Changing the interface of a minibinder against a bacterial pathogenicity locus protein

The site on this target, a bacterial protein annotated as Pathogenicity locus, posed a mixed chemical problem. Tryptophan rings, charged side chains and a glycine-containing loop shared one surface, so a binder had to cover nonpolar patches while accommodating the polar groups beside them. Every structure and binding effect described here came from computation, not experiment.

Target sequence, possibly a single domain: MTATLKDLQRIPGVGPSLARDLADLGYRGVDELSGHDPQRMYERLMELRGQHIDRCVLYVFRLAVYFAEGGREPDRLKWWNWKDSKTS

Starting binder, 66 residues: MSELEEVLEYAEFVLENDEVSPETIELLEESAEEFEKYYKNPEESIYFIALEAIIEAIKEKYEERQ

Structure prediction before any mutation:
Amino acid sequence: MTATLKDLQRIPGVGPSLARDLADLGYRGVDELSGHDPQRMYERLMELRGQHIDRCVLYVFRLAVYFAEGGREPDRLKWWNWKDSKTS
Amino acid sequence: MSELEEVLEYAEFVLENDEVSPETIELLEESAEEFEKYYKNPEESIYFIALEAIIEAIKEKYEERQ
């Protein structure tokens, strides 16, 4: 568990709370995130907690999957760049 | 809009919500810490001060609900 939480925190934007969230969803390390759907992860977490969770968690989950799949583009490692598209 | 202004705008949105989470607070605090280290400049200092104030307000609101 401690090694899992430490490994998950290598993801930019993932601190102790979010690492706990990912571990509670069953992910034991960054590599296990590859190929997973961030929207599904967010929905599963809210179901697990029984309450609404702020949408920033979805943005970090998008970043986390990108990172797990080998993405390293600097602008993509900033969680606020994973927000939904603005309508103008 | 600078990255700091984007994060501040989001933090203001979070403060207006009834549901705040430890993940949100942690994420915002880490972002503010990063801005302090790597993106600081005179203009962003005013927005940085505002961001810190909003984060503290969010934390207070969260603690009132516990």

The binder met the site with its first two helices and the loop between them. Each variant was made from the best design so far, called the parent, and compared with it. Changes were carried forward only where stated.

1. E3W with Y10I was predicted to be a strongly affinity-reducing pair of changes. In the parent, binder E3 formed a salt bridge with target K78. Binder Y10 hydrogen-bonded to target D54 and the C56 backbone while resting against Y59 and W79. The new side chains could not make those polar contacts, but the variant had no reliable pose, and neither change could be blamed alone.

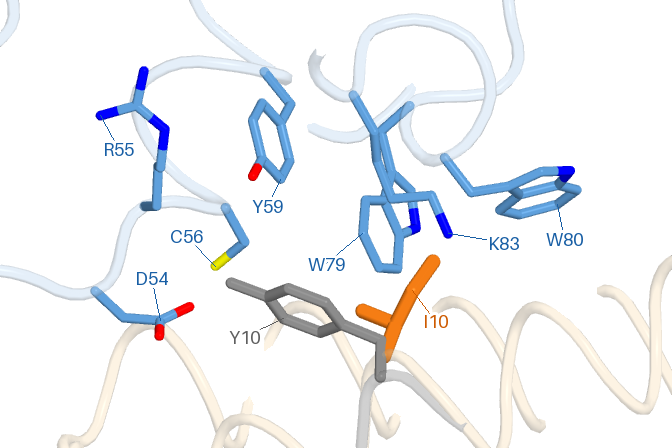
Y10I laid onto the parent's pose near target D54, C56, Y59 and W79, with the old side chain gray, the new one orange and target residues blue. Here and below, any dashes link polar atoms that lie close in one sampled model; the discussion ignores those that don't recur across predictions.

2. Predicted affinity after Y10L stood far below that of the parent. Leucine kept position 10 hydrophobic but lacked tyrosine's ring and hydroxyl, and the binder could not be placed with confidence. This parent may have depended on the tyrosine's contacts around target D54 and C56.

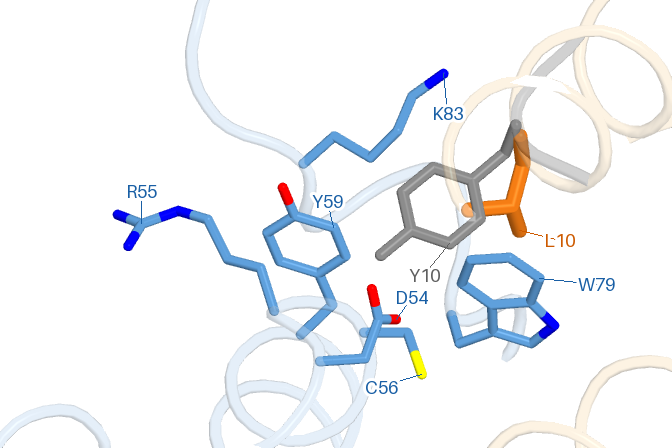
Y10L laid onto the parent's pose, with target D54, C56, Y59 and W79.

3. The variant carrying E23K and T24N was modelled to bind much less strongly than the parent. Binder E23 had lain against target S17, L18, D21 and V57, and binder T24 against target D54 and C56. Lysine might have relieved the repulsion between E23 and the target's D21, yet no dependable pose emerged, and the effects of the two changes could not be separated.

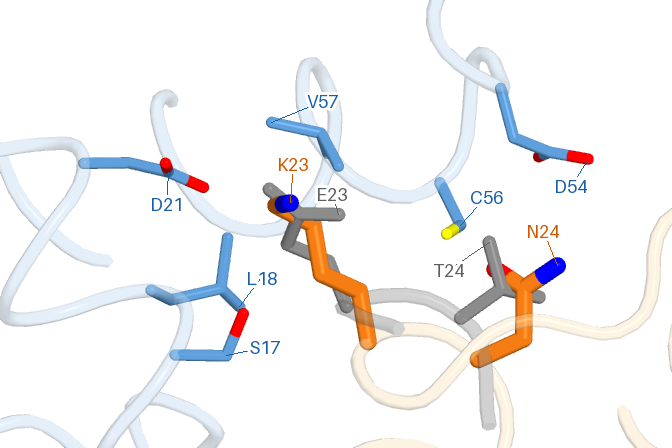
E23K and T24N with target S17, L18, D21, D54, C56 and V57.

4. After V7L and S31V, the binder was expected to bind more loosely. Binder V7 had touched target W79 and W80, whereas leucine touched only W80. Valine at 31 reached both rings but gave up serine's hydrogen bond to W79. Binder Y10 also lost its bond to the target C56 backbone, suggesting that the added bulk shifted the fit.

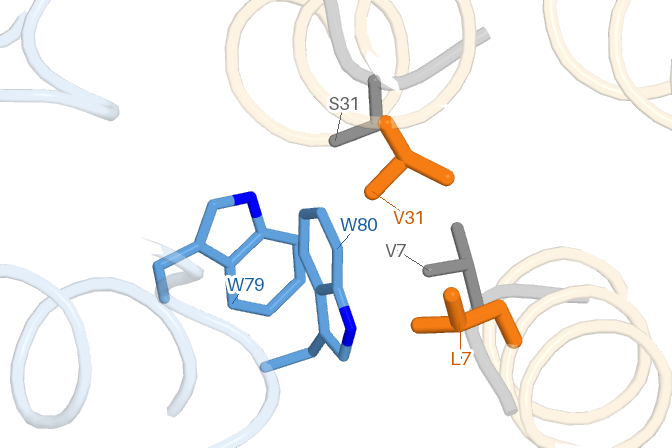
V7L and S31V beside target W79 and W80.

5. Y10E with E19R gave a much looser predicted binder than the parent. Binder E19 had rested against target H52. Glutamate at 10 removed an aromatic ring and would have put a negative charge near target D54, a plausible penalty, although there was no trustworthy pose to confirm it.

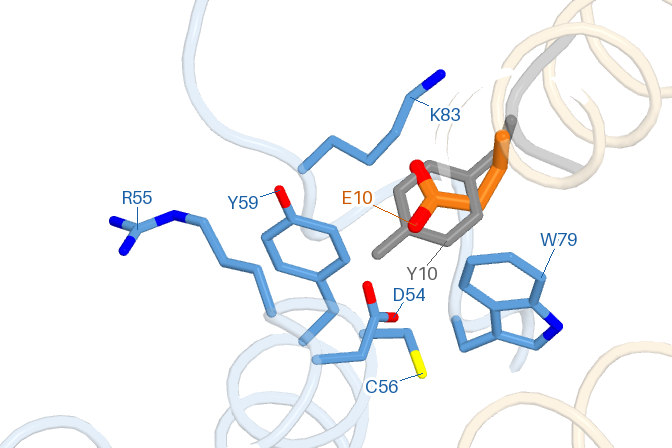
Y10E laid onto the parent's pose near target D54, C56, Y59 and W79.

6. E19R alone was computed to be an affinity-reducing change. Arginine traded the contact with target H52 for a salt bridge to target D54. Although polar contacts also appeared elsewhere, binder V7 left target W79, and binder Y10 lost target Y59 and its bond to the C56 backbone. Those losses apparently outweighed the gains. The drop was smaller than in variant 5, implying that Y10E had added damage there.

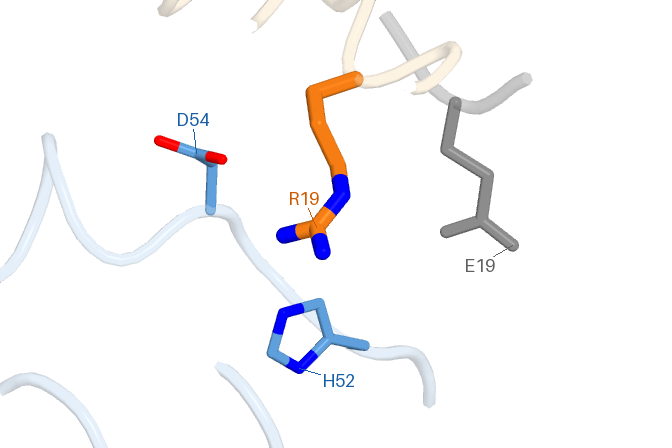
E19R with target H52 and D54, the parent laid onto the new pose.

7. Modelled affinity after E30M stood above that of the parent. This glutamate on the binder's second helix had only grazed target G13, G15 and P16. Methionine settled against the glycines, whose lack of side chains probably let a flexible, nonpolar group approach the backbone closely. Binder L28 slipped away from target W79, but the variant became the parent.

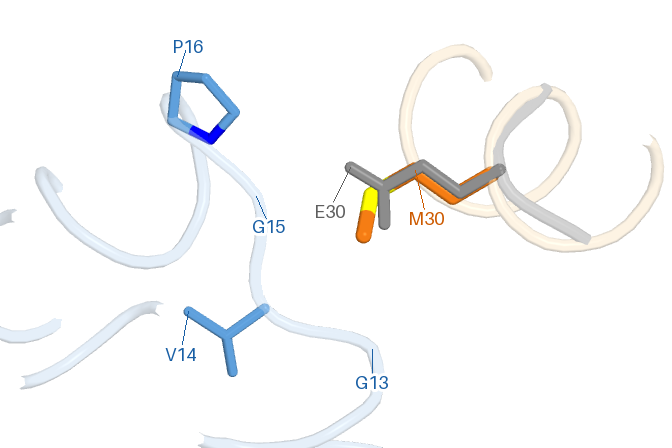
E30M beside target G13, V14, G15 and P16.

8. The E26W variant was predicted to bind less strongly than the parent. Binder E26 had hydrogen-bonded to the side chain and backbone of target S17, near the start of a helix, where exposed backbone NH groups generally suit a carboxylate. Tryptophan spread across target G13 through P16 without those bonds, and binder M30 lost target G13. Broader coverage seemingly did not repay the loss.

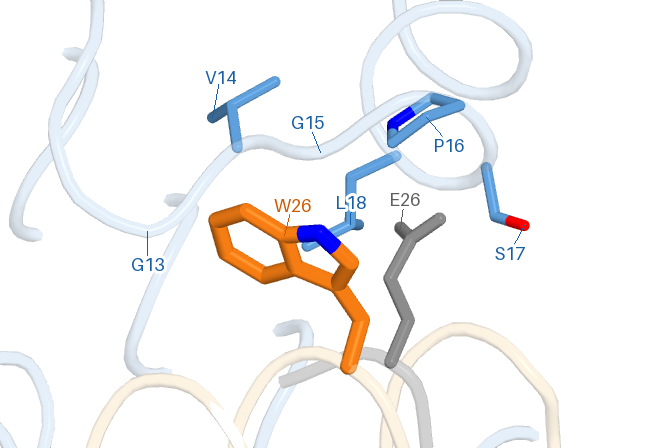
E26W with the target stretch from G13 to L18.

9. After E26K, the binder was expected to bind far more loosely, and no reliable pose was found. Lysine's ammonium group could not accept hydrogen bonds, which probably made it a poor substitute for glutamate opposite target S17.

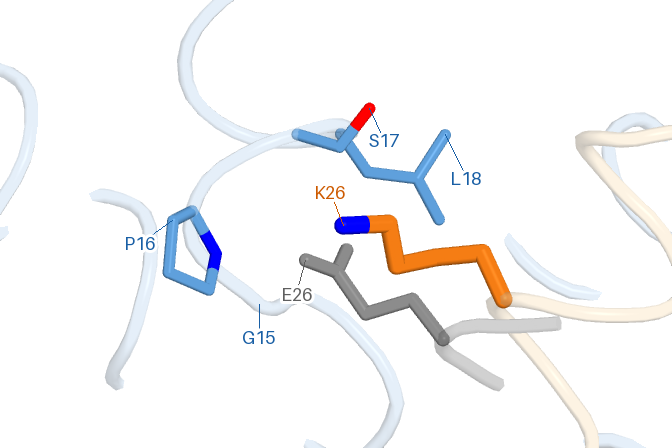
E26K near target G15, P16, S17 and L18.

10. L28E produced a much looser binder than the parent in the prediction. Binder L28 had only brushed target W79, so lost contact hardly explained the size of the drop, and the variant's placement was uncertain. A charge may have been costly beside that ring or between the binder's own helices.

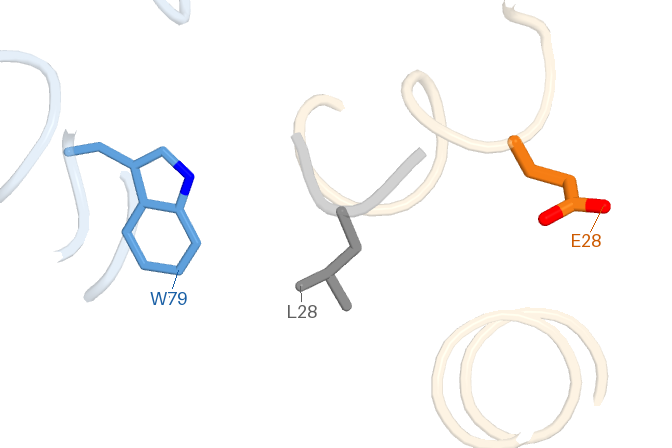
L28E laid onto the parent's pose beside target W79.

11. E3L with E26Q was computed to reduce affinity sharply. Leucine could not keep the salt bridge to target K78, while glutamine offered target S17 a similar shape without the charge. With no dependable pose and both acids removed together, the cost of each remained unknown.

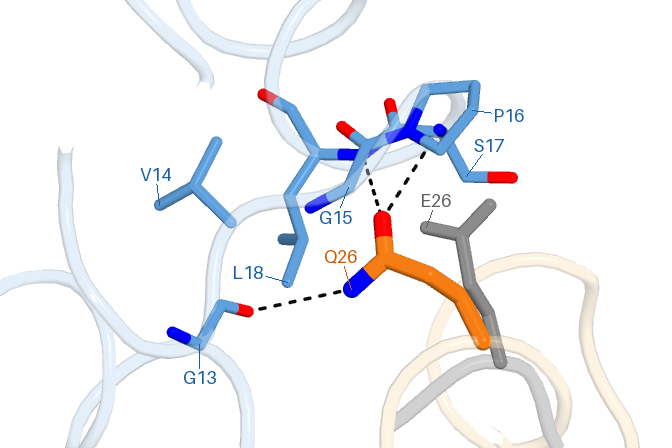
E26Q with target G13 through L18.

12. Predicted affinity after E26I fell far below that of the parent. The binder could not be docked convincingly. A branched hydrocarbon had no way to hydrogen-bond to target S17, which again suggested that the glutamate's polar contacts mattered.

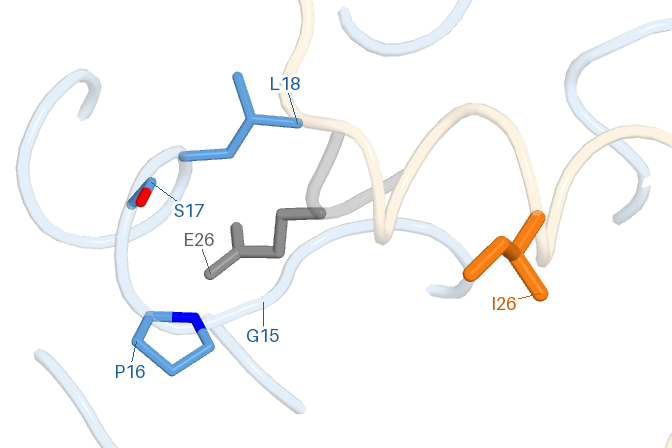
E26I laid onto the parent's pose near target G15, P16, S17 and L18.

13. The variant with E3D and L28F was modelled to bind more strongly than the parent. The shorter aspartate kept the salt bridge to target K78 and added a hydrogen bond to target W80. Phenylalanine lay against target W79, which leucine had scarcely reached, and binder E6 gained contact with target W80. Either change could have supplied the benefit, and both joined E30M in the new parent.

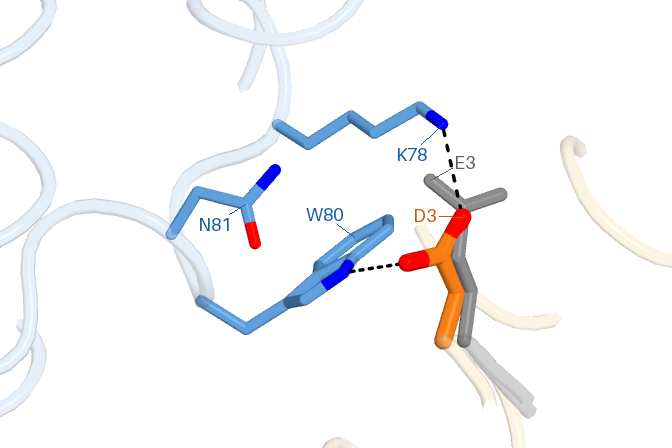
E3D with target K78, W80 and N81.

14. After E26F, much looser binding was expected. The ring lay along target G13, V14 and G15, abandoning P16 and the hydrogen bonds to S17. Binder M30 lost its contacts with target V14 and G15, so phenylalanine, like tryptophan before it, appeared to compete for surface that methionine already covered.

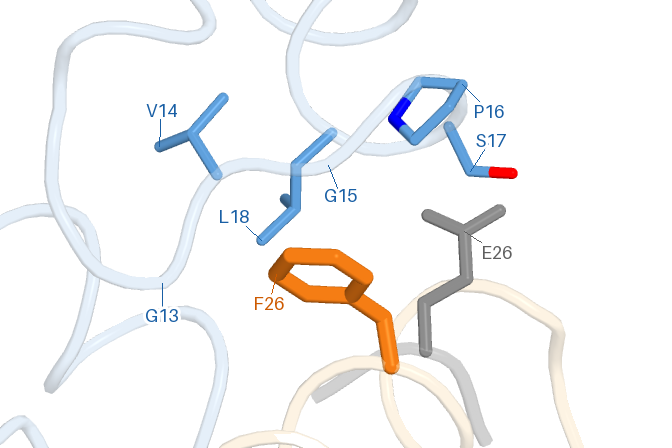
E26F alongside target G13 through L18.

15. P22E gave about as tight a predicted binder as the parent. Proline and glutamate alike only skimmed target S17, consistent with a position at the rim of the interface. Binder E26 regained contact with target G15, but the change was not kept.

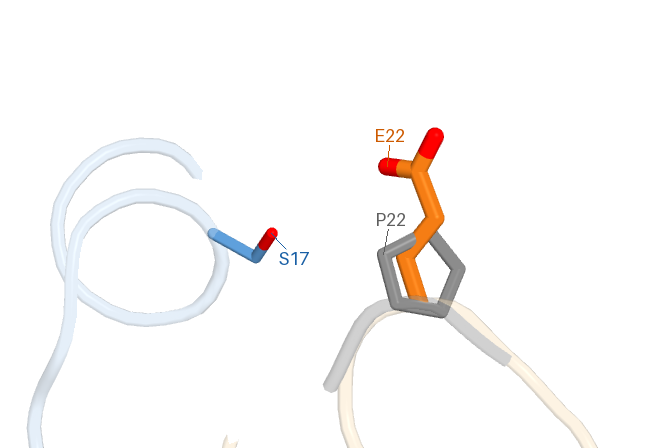
P22E near target S17.

16. E19I was predicted to be an affinity-reducing change. In this parent, binder E19 hydrogen-bonded to target H52 while sitting close to the like charge of target D54. Isoleucine still touched D54 and removed the repulsion, but forfeited the hydrogen bond. Binder Y10 also lost its bond to the target C56 backbone, as it had with E19R, suggesting that this loop residue influenced how the first helix sat.

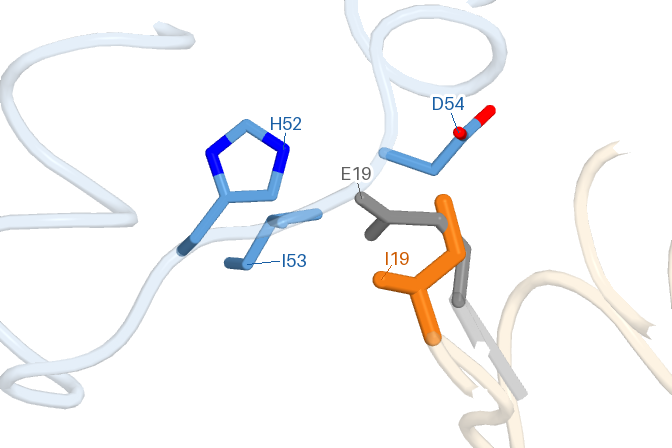
E19I with target H52, I53 and D54.

17. Computed affinity after Y10L, now made alongside E3D, L28F and E30M, stood above that of the parent. Leucine gave up the hydrogen bonds to target D54 and C56 and the contact with Y59, but stayed against C56 and W79 and reached W80. The same change had done badly in variant 2. Perhaps the intervening changes secured the binder well enough for nonpolar packing to replace tyrosine's polar contacts. This variant became the parent.

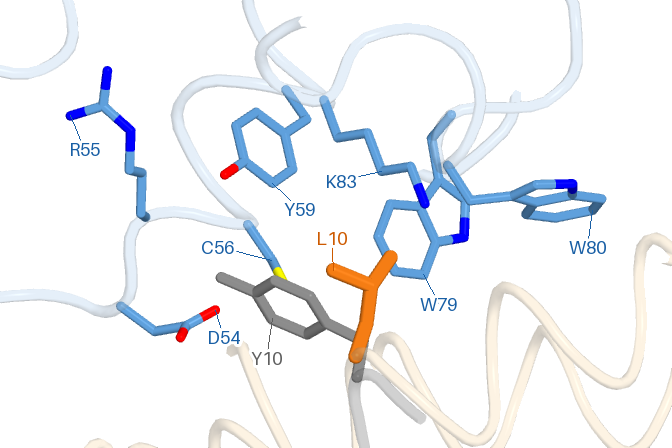
Y10L among target D54, C56, Y59, W79 and W80.

18. E6F with F28I yielded a far looser predicted binder than the parent. Phenylalanine at 6 touched target W79, W80 and K83 but sacrificed the salt bridge to K83. Isoleucine at 28 made no lasting contact where the ring had met target W79. Binder D3 and L10 also lost packing against target K78 and W80, respectively. Either change could have driven the decline.

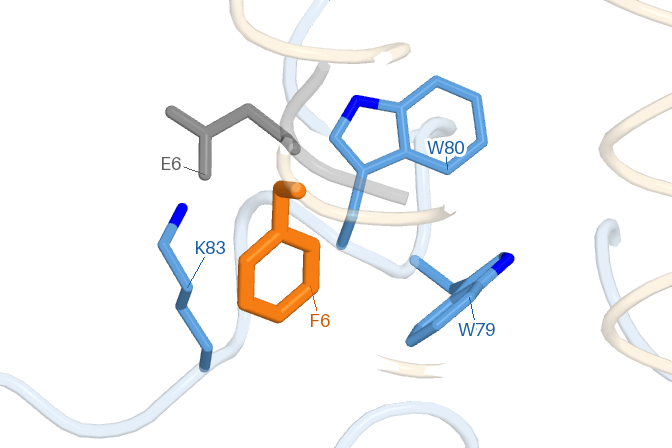
E6F beside target W79, W80 and K83.

The best design overall was variant 17, carrying E3D, Y10L, L28F and E30M. Its interface was modelled with confidence, and its predicted binding was far better than that of the starting design.

Final sequence: MSDLEEVLELAEFVLENDEVSPETIELFEMSAEEFEKYYKNPEESIYFIALEAIIEAIKEKYEERQ

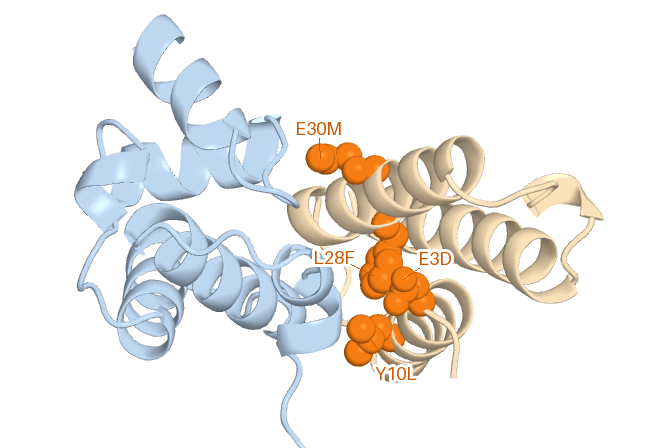
The whole final complex, with the target pale blue, the binder pale orange and side chains that differ from the start as orange spheres.

Taken together, the predictions favored a binder that surrounded target W79 and W80 with nonpolar side chains, supplied by binder V7, L10, L27, F28 and F35. Polar residues edged that patch: binder D3 and E6 paired with target K78 and K83, and binder S31 hydrogen-bonded to target W79, although none of these three positions was changed alone. Across the site, the preference was for methionine at binder position 30 against the target's glycine loop, glutamate at 26 to accept hydrogen bonds from target S17, and glutamate at 19 near target H52.

The predictions argued against aromatic, branched nonpolar or positive side chains at binder position 26, an acid at 28, and arginine or isoleucine at 19, even when a new salt bridge formed. Position 10 depended on its surroundings: tyrosine was favored in the starting design, and leucine once D3, F28 and M30 were in place.